User: The target is a DsrE family protein from Acidiferrobacter thiooxydans.

Target sequence: MPTPTFFRGKVLKAVIEVDSAAPARWNYAVAVLSNIEKAFGKNPRRYRLELVAFGPGIRMLSIWSDAHNRMALTQLAAHGLKIRACHNAMLANHLTRKDIFAFARVVPAGVLEIARKEMQGYVALKP

Starting nanobody, numbered sequentially along its chain: QVQLQESGGGLVQAGGSLRLSCAASGRIYLIQTMGWFRKAPGKEREFVAAIRWSSGSTYYADSVKGRFAFSRDNAKNTVYLQMNSLKPEDTAVYYCVAGFDDDEDNVEEYDYDYWGQGTQVTVSS

Predicted structure:
């Protein structure tokens, strides 16, 4: 099906919220991001995508996560997905920078990053 | 997937000028913003200037406004930072940065996913 005409001439800005430690929720978040990219012909000029992992969701960004998750995030990051790790969530889960993917950037607080992105015109999506 | 190479650093007397260059290679089609950060001894990295790739519009930290001018060469995927009226407090390692977002409020380190290795600028008094 074609992308809705509403998006003609627009750039979709979306921040994906991940606050679950369940791999099934991670798989769904990855699928949502992939579907958005496909809907816009994988043209990175047409969208700005960010994933923020906070709370228990910080475990999605661990280098020790399952192979499917690691491969998916590596691919998405290589194609321009911004990936942000909540520092407070890292502390609460006893994770240090060495435990988190190199392509993820650490932000002071995940909820504040989400709020900042919404104030910059991103829509928040909760897969 | 994006590589950034800085050049143009060096030693200059206060009041002098330098031009920094940054060449981008790799998956450059992903870049929405290029910019500069600097790290002075004993200080945290700080934002200096950025240029939005598509529009060419520029924005600057207050400490460098009116003295630094950012530009790009579309044909070479290269950006330039012209630094005039240099002061000893401008002494720092300058890092070229690239990000996937073109918002002018993006002045934090974590807004930029790709970083060069840095070039030293030293301003003597």

Model: None of these binders has been made or tested, so every structure and outcome is a prediction.

User: What does Y29A+I31P+D101G do to the binder?

Model: It is predicted to destabilize the complex greatly. In CDR3, D101 forms a salt bridge with target K117, hydrogen bonds to Y122 and rests against K82 and Y122; glycine does none of this. In CDR1, A29 loses the tyrosine's contact with target P44, while position 31 has no lasting contact either way. Losing D101 is a plausible cause, though this step does not isolate it. The starting design remains the parent.

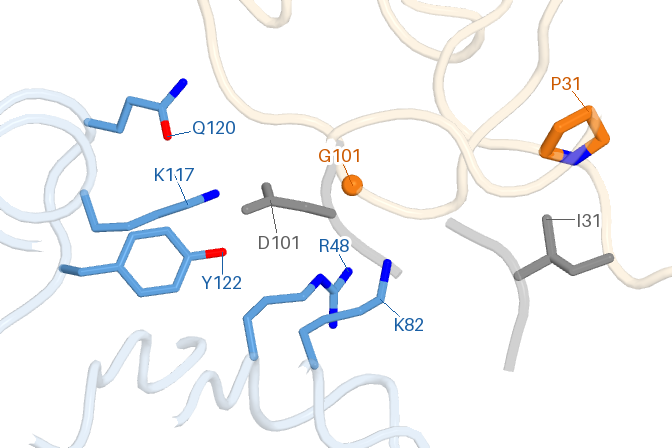
D101G and I31P with target K82, K117 and Y122, with old side chains gray, new ones orange and target residues blue. Only one of the repeated predictions is pictured each time, with dashes for its possible hydrogen bonds; only those that persist from model to model count as bonds in the text.

User: What about F100N?

Model: F100N ranks better and becomes the parent. The CDR3 phenylalanine lies against target G80 and K82. Asparagine instead hydrogen bonds to the backbone of G80, and its own backbone bonds to K82. Binder D113 also gains a backbone hydrogen bond to target R105. An accessible stretch of target backbone seems better served by a small amide than by a nonpolar ring.

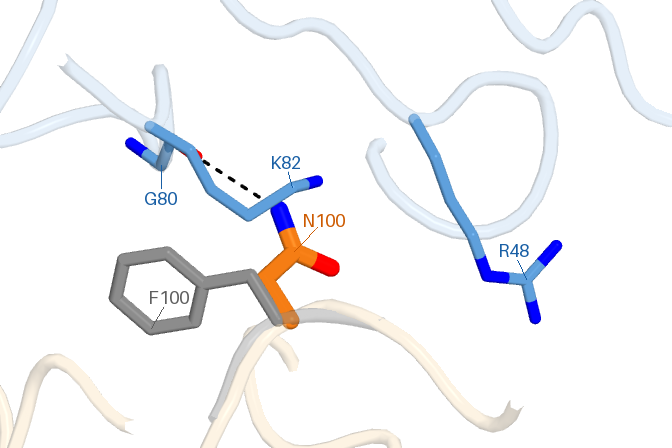
F100N beside target R48, G80 and K82.

User: How does Y29L+R52L+V107I fare?

Model: It is predicted to stabilize the complex, so all three substitutions join F100N in the parent. L29 leans on target R45, where the tyrosine met P44, perhaps fitting the nonpolar stem of the arginine. Position 52 in CDR2 and position 107 in CDR3 make no persistent target contact before or after, but indirect effects are possible, so L29 cannot take sole credit.

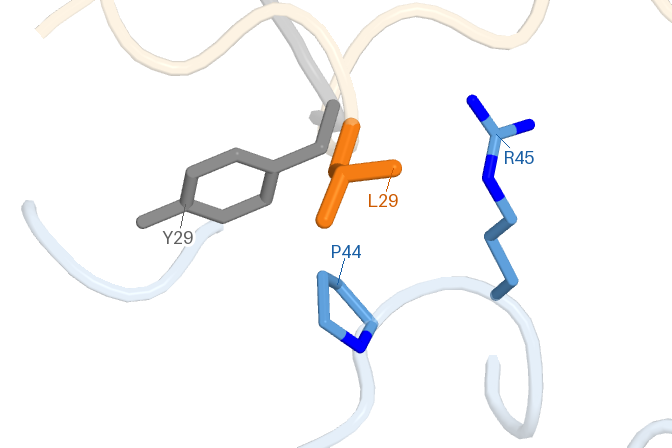
Y29L beside target P44 and R45.

User: And D101Y+D111E+Y112D?

Model: The calculation strongly disfavors it. In the parent, binder D101 and D111 pair with target K117 and R116, and the backbone of Y112 bonds to target R105. The variant cannot be placed reliably, so its contacts are unknown. Tyrosine removes the charge at 101, and glutamate lengthens the side chain at 111; these changes, or losing the ring at 112, could unsettle CDR3.

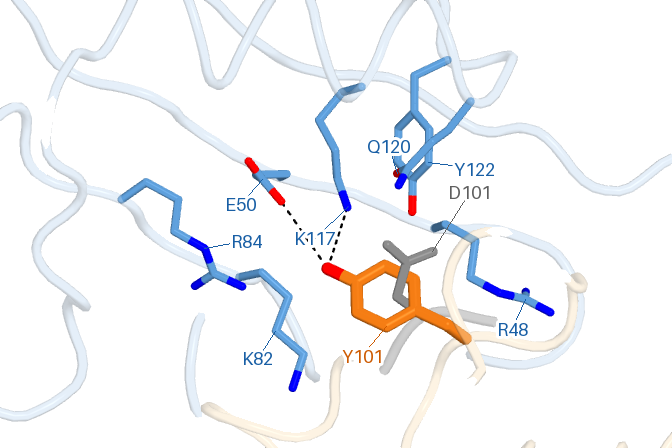
D101Y with nearby target residues, including K82, K117 and Y122.

User: What happens with L30Y+Y112Q+D113T?

Model: It ranks far worse. The parent's L30 nestles against target P44, H79 and G80, and its D113 forms salt bridges with target R84 and R105. Tyrosine may be too bulky for the first site, threonine has no charge for the second, and the ring at binder 112 goes too. These remain guesses, since no dependable binding arrangement emerges.

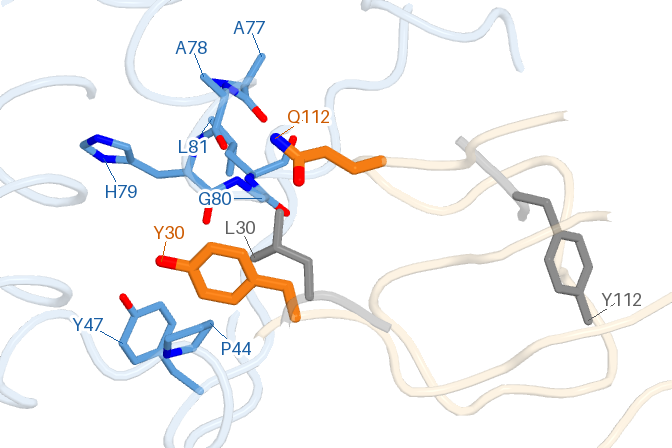
L30Y and Y112Q overlaid on the parent's pose, with target P44, H79 and G80.

User: What is the effect of L29F+Q32R+N106S?

Model: It is predicted to destabilize the complex substantially. Binder N106 hydrogen bonds to target R116 and Q120, and the shorter serine holds neither, although binder D105 picks up Q120. R32 trades the glutamine's hydrogen bond to target R48 for one to the backbone of P44, bringing positive charge close to R48. F29 moves from target R45 to P44. Both lost bonds and repulsion may contribute.

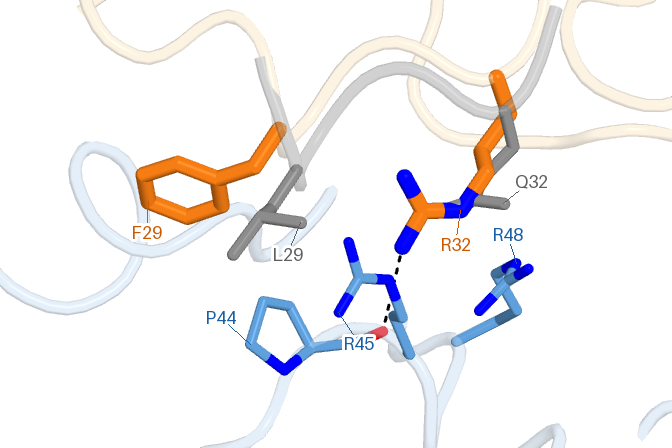
Q32R and L29F beside target P44, R45 and R48.

User: How about L29E+Q32E+Y114D?

Model: This step ranks worse. E32 replaces the hydrogen bond to target R48 with a salt bridge, E29 lies against target P44 instead of R45, and D114 loses the tyrosine's faint contact with target G80. The contacts do not clearly explain the result, but a new charge pair is not enough to carry this combination.

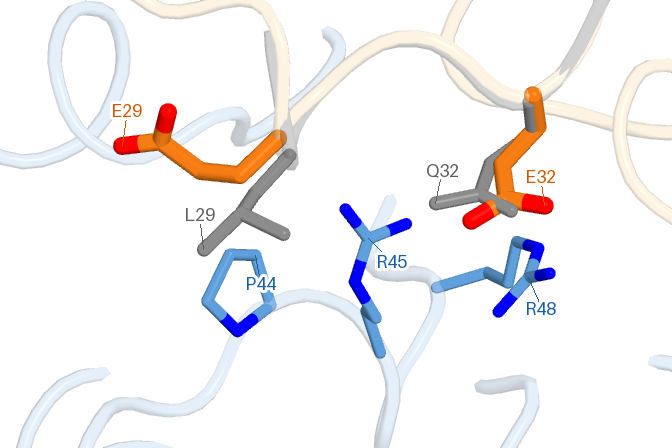
Q32E and L29E beside target P44, R45 and R48.

User: What comes of L29Y+D102S+N106D?

Model: It is heavily disfavored by the calculation. The parent's D102 bridges to target K13 and R48, whereas serine offers only a backbone hydrogen bond to R48. D106 keeps target Q120 but loses R116, and Y29 finds no steady partner. The binder shifts, losing contacts with target A78 and P44, while its D101 and D103 gain salt bridges to target K82 and K13. Those new pairs apparently fail to compensate.

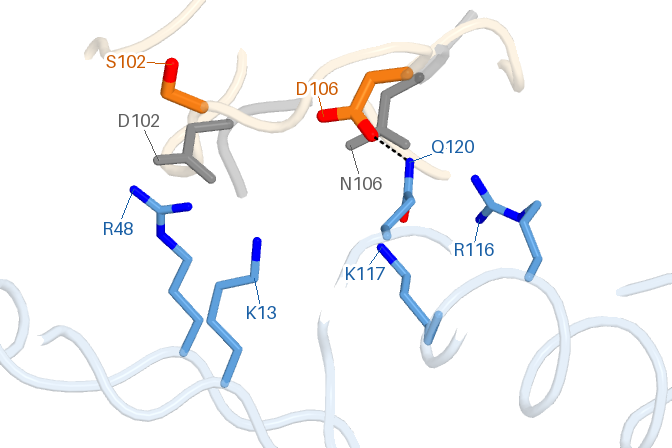
N106D and D102S with target K13, R48, R116 and Q120.

User: And L29F+Q32R+Y110W?

Model: It ranks worse than the parent. In CDR3, W110 preserves the tyrosine's backbone bond to target R84 and its packing against V107 and P108, adding a hydrogen bond to target E113. However, R32 sits near the like charges of target R45 and R48, F29 moves to P44, and binder L30 loses target H79. The setback is smaller than when L29F+Q32R comes with N106S, but the effect of tryptophan alone is unknown.

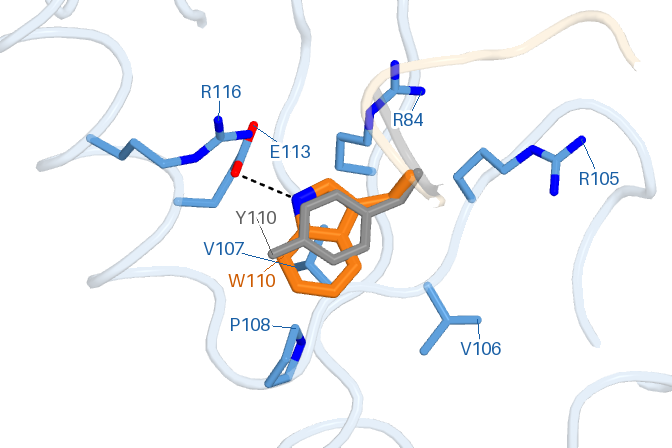
Y110W with target R84, V107, P108 and E113.

User: What does L29R+Q32N+D103T do?

Model: It is predicted to destabilize the complex. N32 retains the hydrogen bond to target R48, and T103 still touches target Q120. R29 bonds to target N43 and rests on P44, but puts a positive charge near R45, where leucine packed. Binder N106 also loses its bond to target R116, and contacts around target K82 rearrange. Repulsion is thus one of several possible causes.

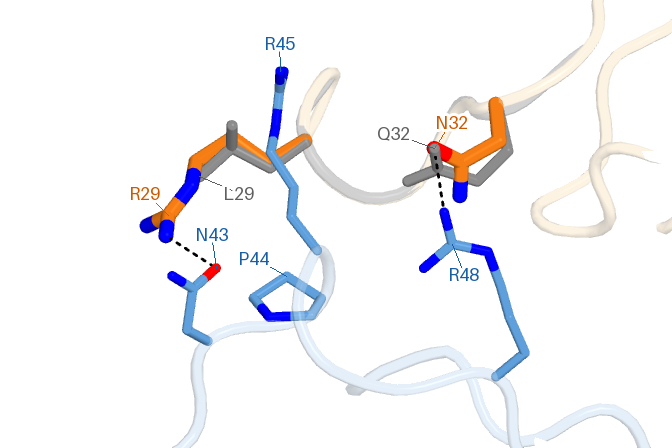
L29R and Q32N beside target N43, P44, R45 and R48.

User: How does D105N compare?

Model: It ranks about the same, and the parent keeps D105. Either side chain at this CDR3 position only grazes target R116 and Q120, which suggests that the charge matters little without a close partner.

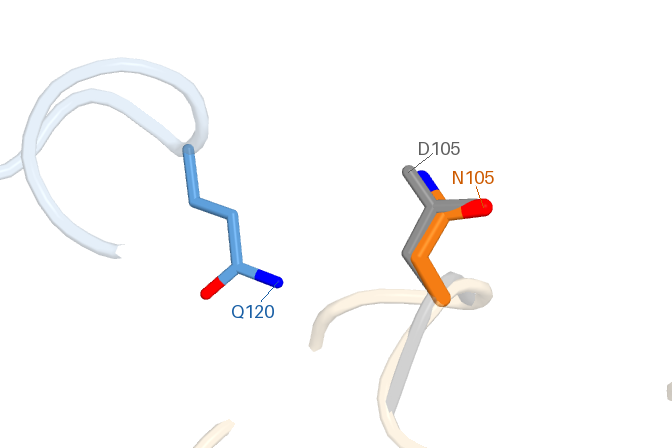
D105N near target Q120.

User: What about D103T+N106S+D111R?

Model: That combination ranks far worse. In the parent, D103 touches target Q120, N106 bonds to R116 and Q120, and D111 forms a salt bridge with R116. Although D111 also lies near the like charge of target E113, reversing it sacrifices the bridge and could repel R116. With no trustworthy placement of the variant, and N106S present too, this explanation is tentative.

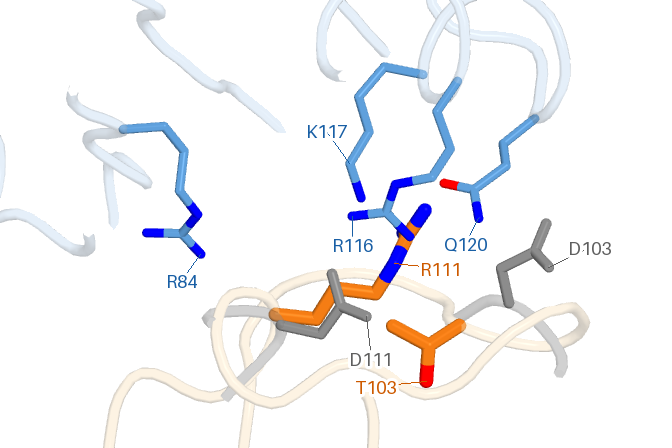
D111R and D103T overlaid on the parent's pose, with target R84, R116, K117 and Q120.

User: Where does L30I+N100Q+Y110G land?

Model: It is strongly disfavored. Glycine removes the ring that covers target V107 and P108 and may loosen CDR3. Glutamine lengthens the amide that bonds to target G80, and isoleucine reshapes the side chain lying against target P44 and H79. The modelled complex is too uncertain to show which contacts survive.

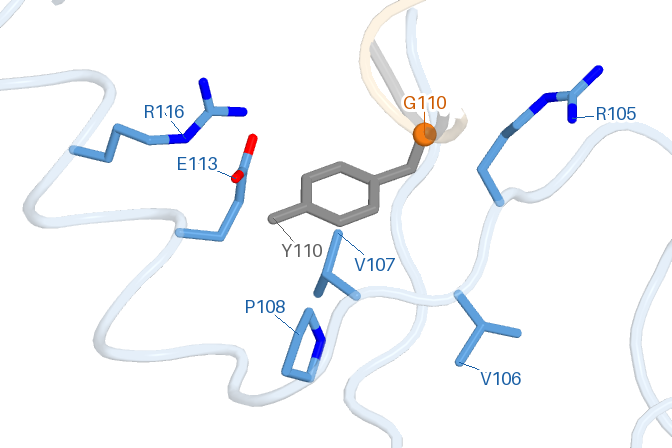
Y110G overlaid on the parent's pose, with target V107, P108 and their neighbours.

User: What happens with R27V?

Model: The ranking is essentially unchanged, and R27 stays in the parent. Valine gives up this CDR1 arginine's hydrogen bond to the backbone of target A78, while binder L29 gains contact with target P44. Either the bond contributes little or the new packing offsets its loss.

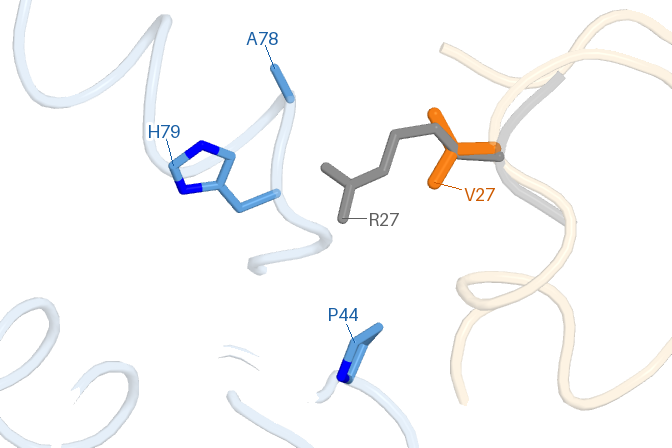
R27V with target P44, A78 and H79.

User: And Y112A?

Model: Y112A is predicted to destabilize the complex greatly. Its backbone hydrogen bond to target R105 survives, so the direct contact does not explain this. Farther away, binder Q1 and R27 lose target A78 and L29 loses R45, while binder D101 and D103 form new salt bridges. The tyrosine may support the shape of CDR3, and through it the seating of the whole binder. That would also fit the poor results of the combinations containing Y112D and Y112Q.

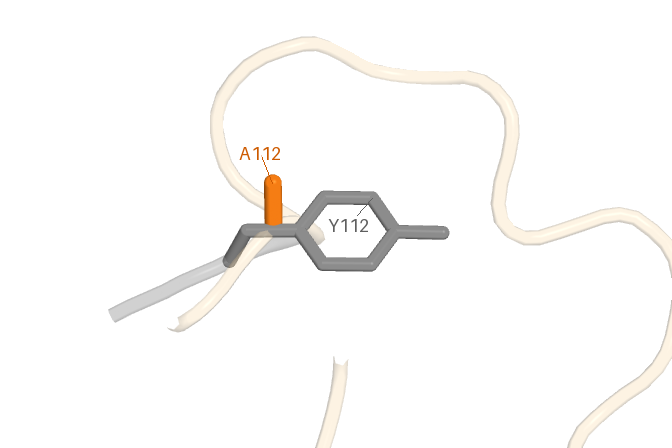
Y112A in the binder, with no target residue near enough to be drawn.

User: How does D102W fare?

Model: It ranks far worse. Tryptophan lies against target V11 and R48 but forfeits the aspartate's salt bridges to K13 and R48. Binder Q32 also loses its hold on R48, although binder D101 gains a bridge to it. This basic patch appears to prefer a small acid, consistent with the step containing D102S.

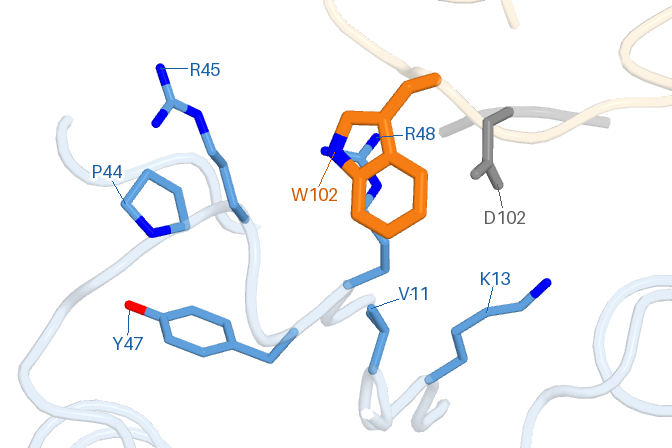
D102W with target V11, K13 and R48.

User: What is the effect of D113E in the binder?

Model: The calculation disfavors it. Glutamate keeps the salt bridge to target R84 and the backbone bond to R105, and adds contact with K82, but the salt bridge to R105 disappears. Since the charge is unchanged, length probably matters: aspartate seems to place its carboxylate where both arginines can reach it.

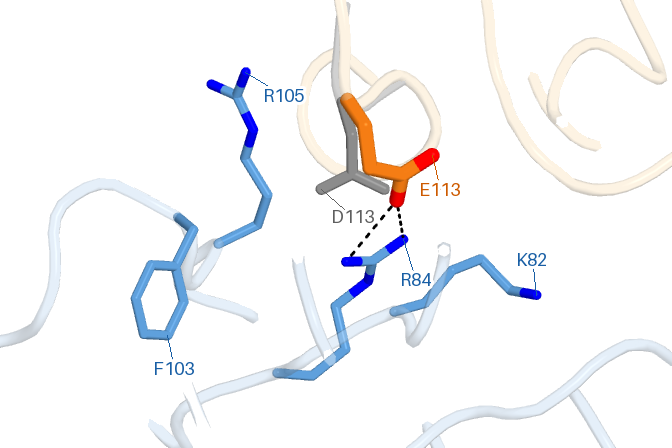
Binder D113E with target K82, R84, F103 and R105.

User: What about R27P+Q32L+N106Y?

Model: It ranks worse, leaving the parent in place. P27 loses the bond to target A78. L32 touches target R45 and R48, but its side chain cannot hydrogen bond, and Y106 exchanges bonds to target R116 and Q120 for one to K117. Since R27V loses the A78 bond without evident cost, the other substitutions are likelier causes, though proline could also distort CDR1.

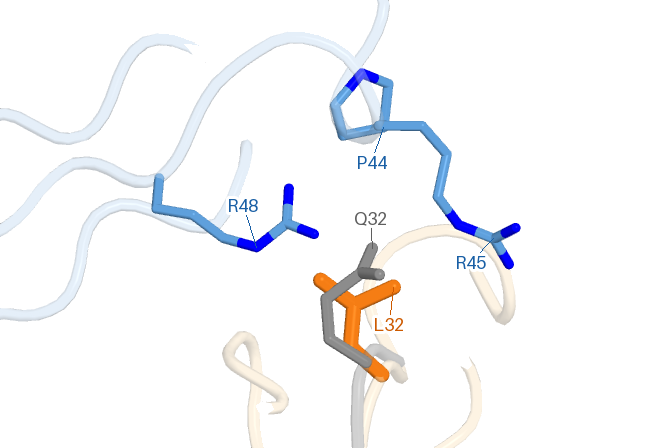
Q32L beside target P44, R45 and R48.

User: Which design is best overall, and what does this target want?

Model: The best carries Y29L+R52L+F100N+V107I. It ranks far better than the start, and its interface is predicted with confidence.

Its sequence: QVQLQESGGGLVQAGGSLRLSCAASGRILLIQTMGWFRKAPGKEREFVAAILWSSGSTYYADSVKGRFAFSRDNAKNTVYLQMNSLKPEDTAVYYCVAGNDDDEDNIEEYDYDYWGQGTQVTVSS

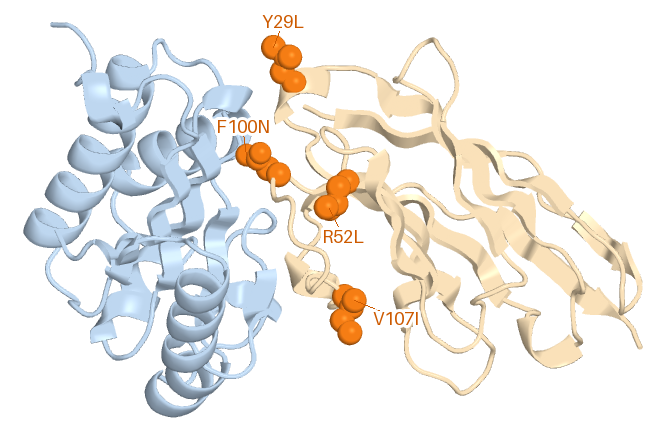
The whole final complex, with the target pale blue, the binder pale orange and side chains that differ from the start as orange spheres.

The predictions favor an acidic CDR3 fitted to the target's basic surface: binder D102 with target K13 and R48, D113 with R84 and R105, D101 with K117, and D111 with R116. Single substitutions support aspartate at binder 102 and 113, asparagine at 100 to meet the backbone of target G80, and tyrosine at 112, probably for loop support.

Evidence for the other binder positions, including 101 and 111, comes from combined substitutions and is less certain. It favors leucines at 29 and 30 against target R45 and the P44, H79 and G80 patch, glutamine at 32 for target R48, asparagine at 106 for target R116 and Q120, and an aromatic ring at 110 over target V107 and P108. Binder positions 27 and 105 each tolerate a substitution.

The calculations argue against placing positive charge near target R45, R48 or R116, removing the paired aspartates or lengthening them, and trimming binder Y112 merely because its listed bond to the target comes from the backbone.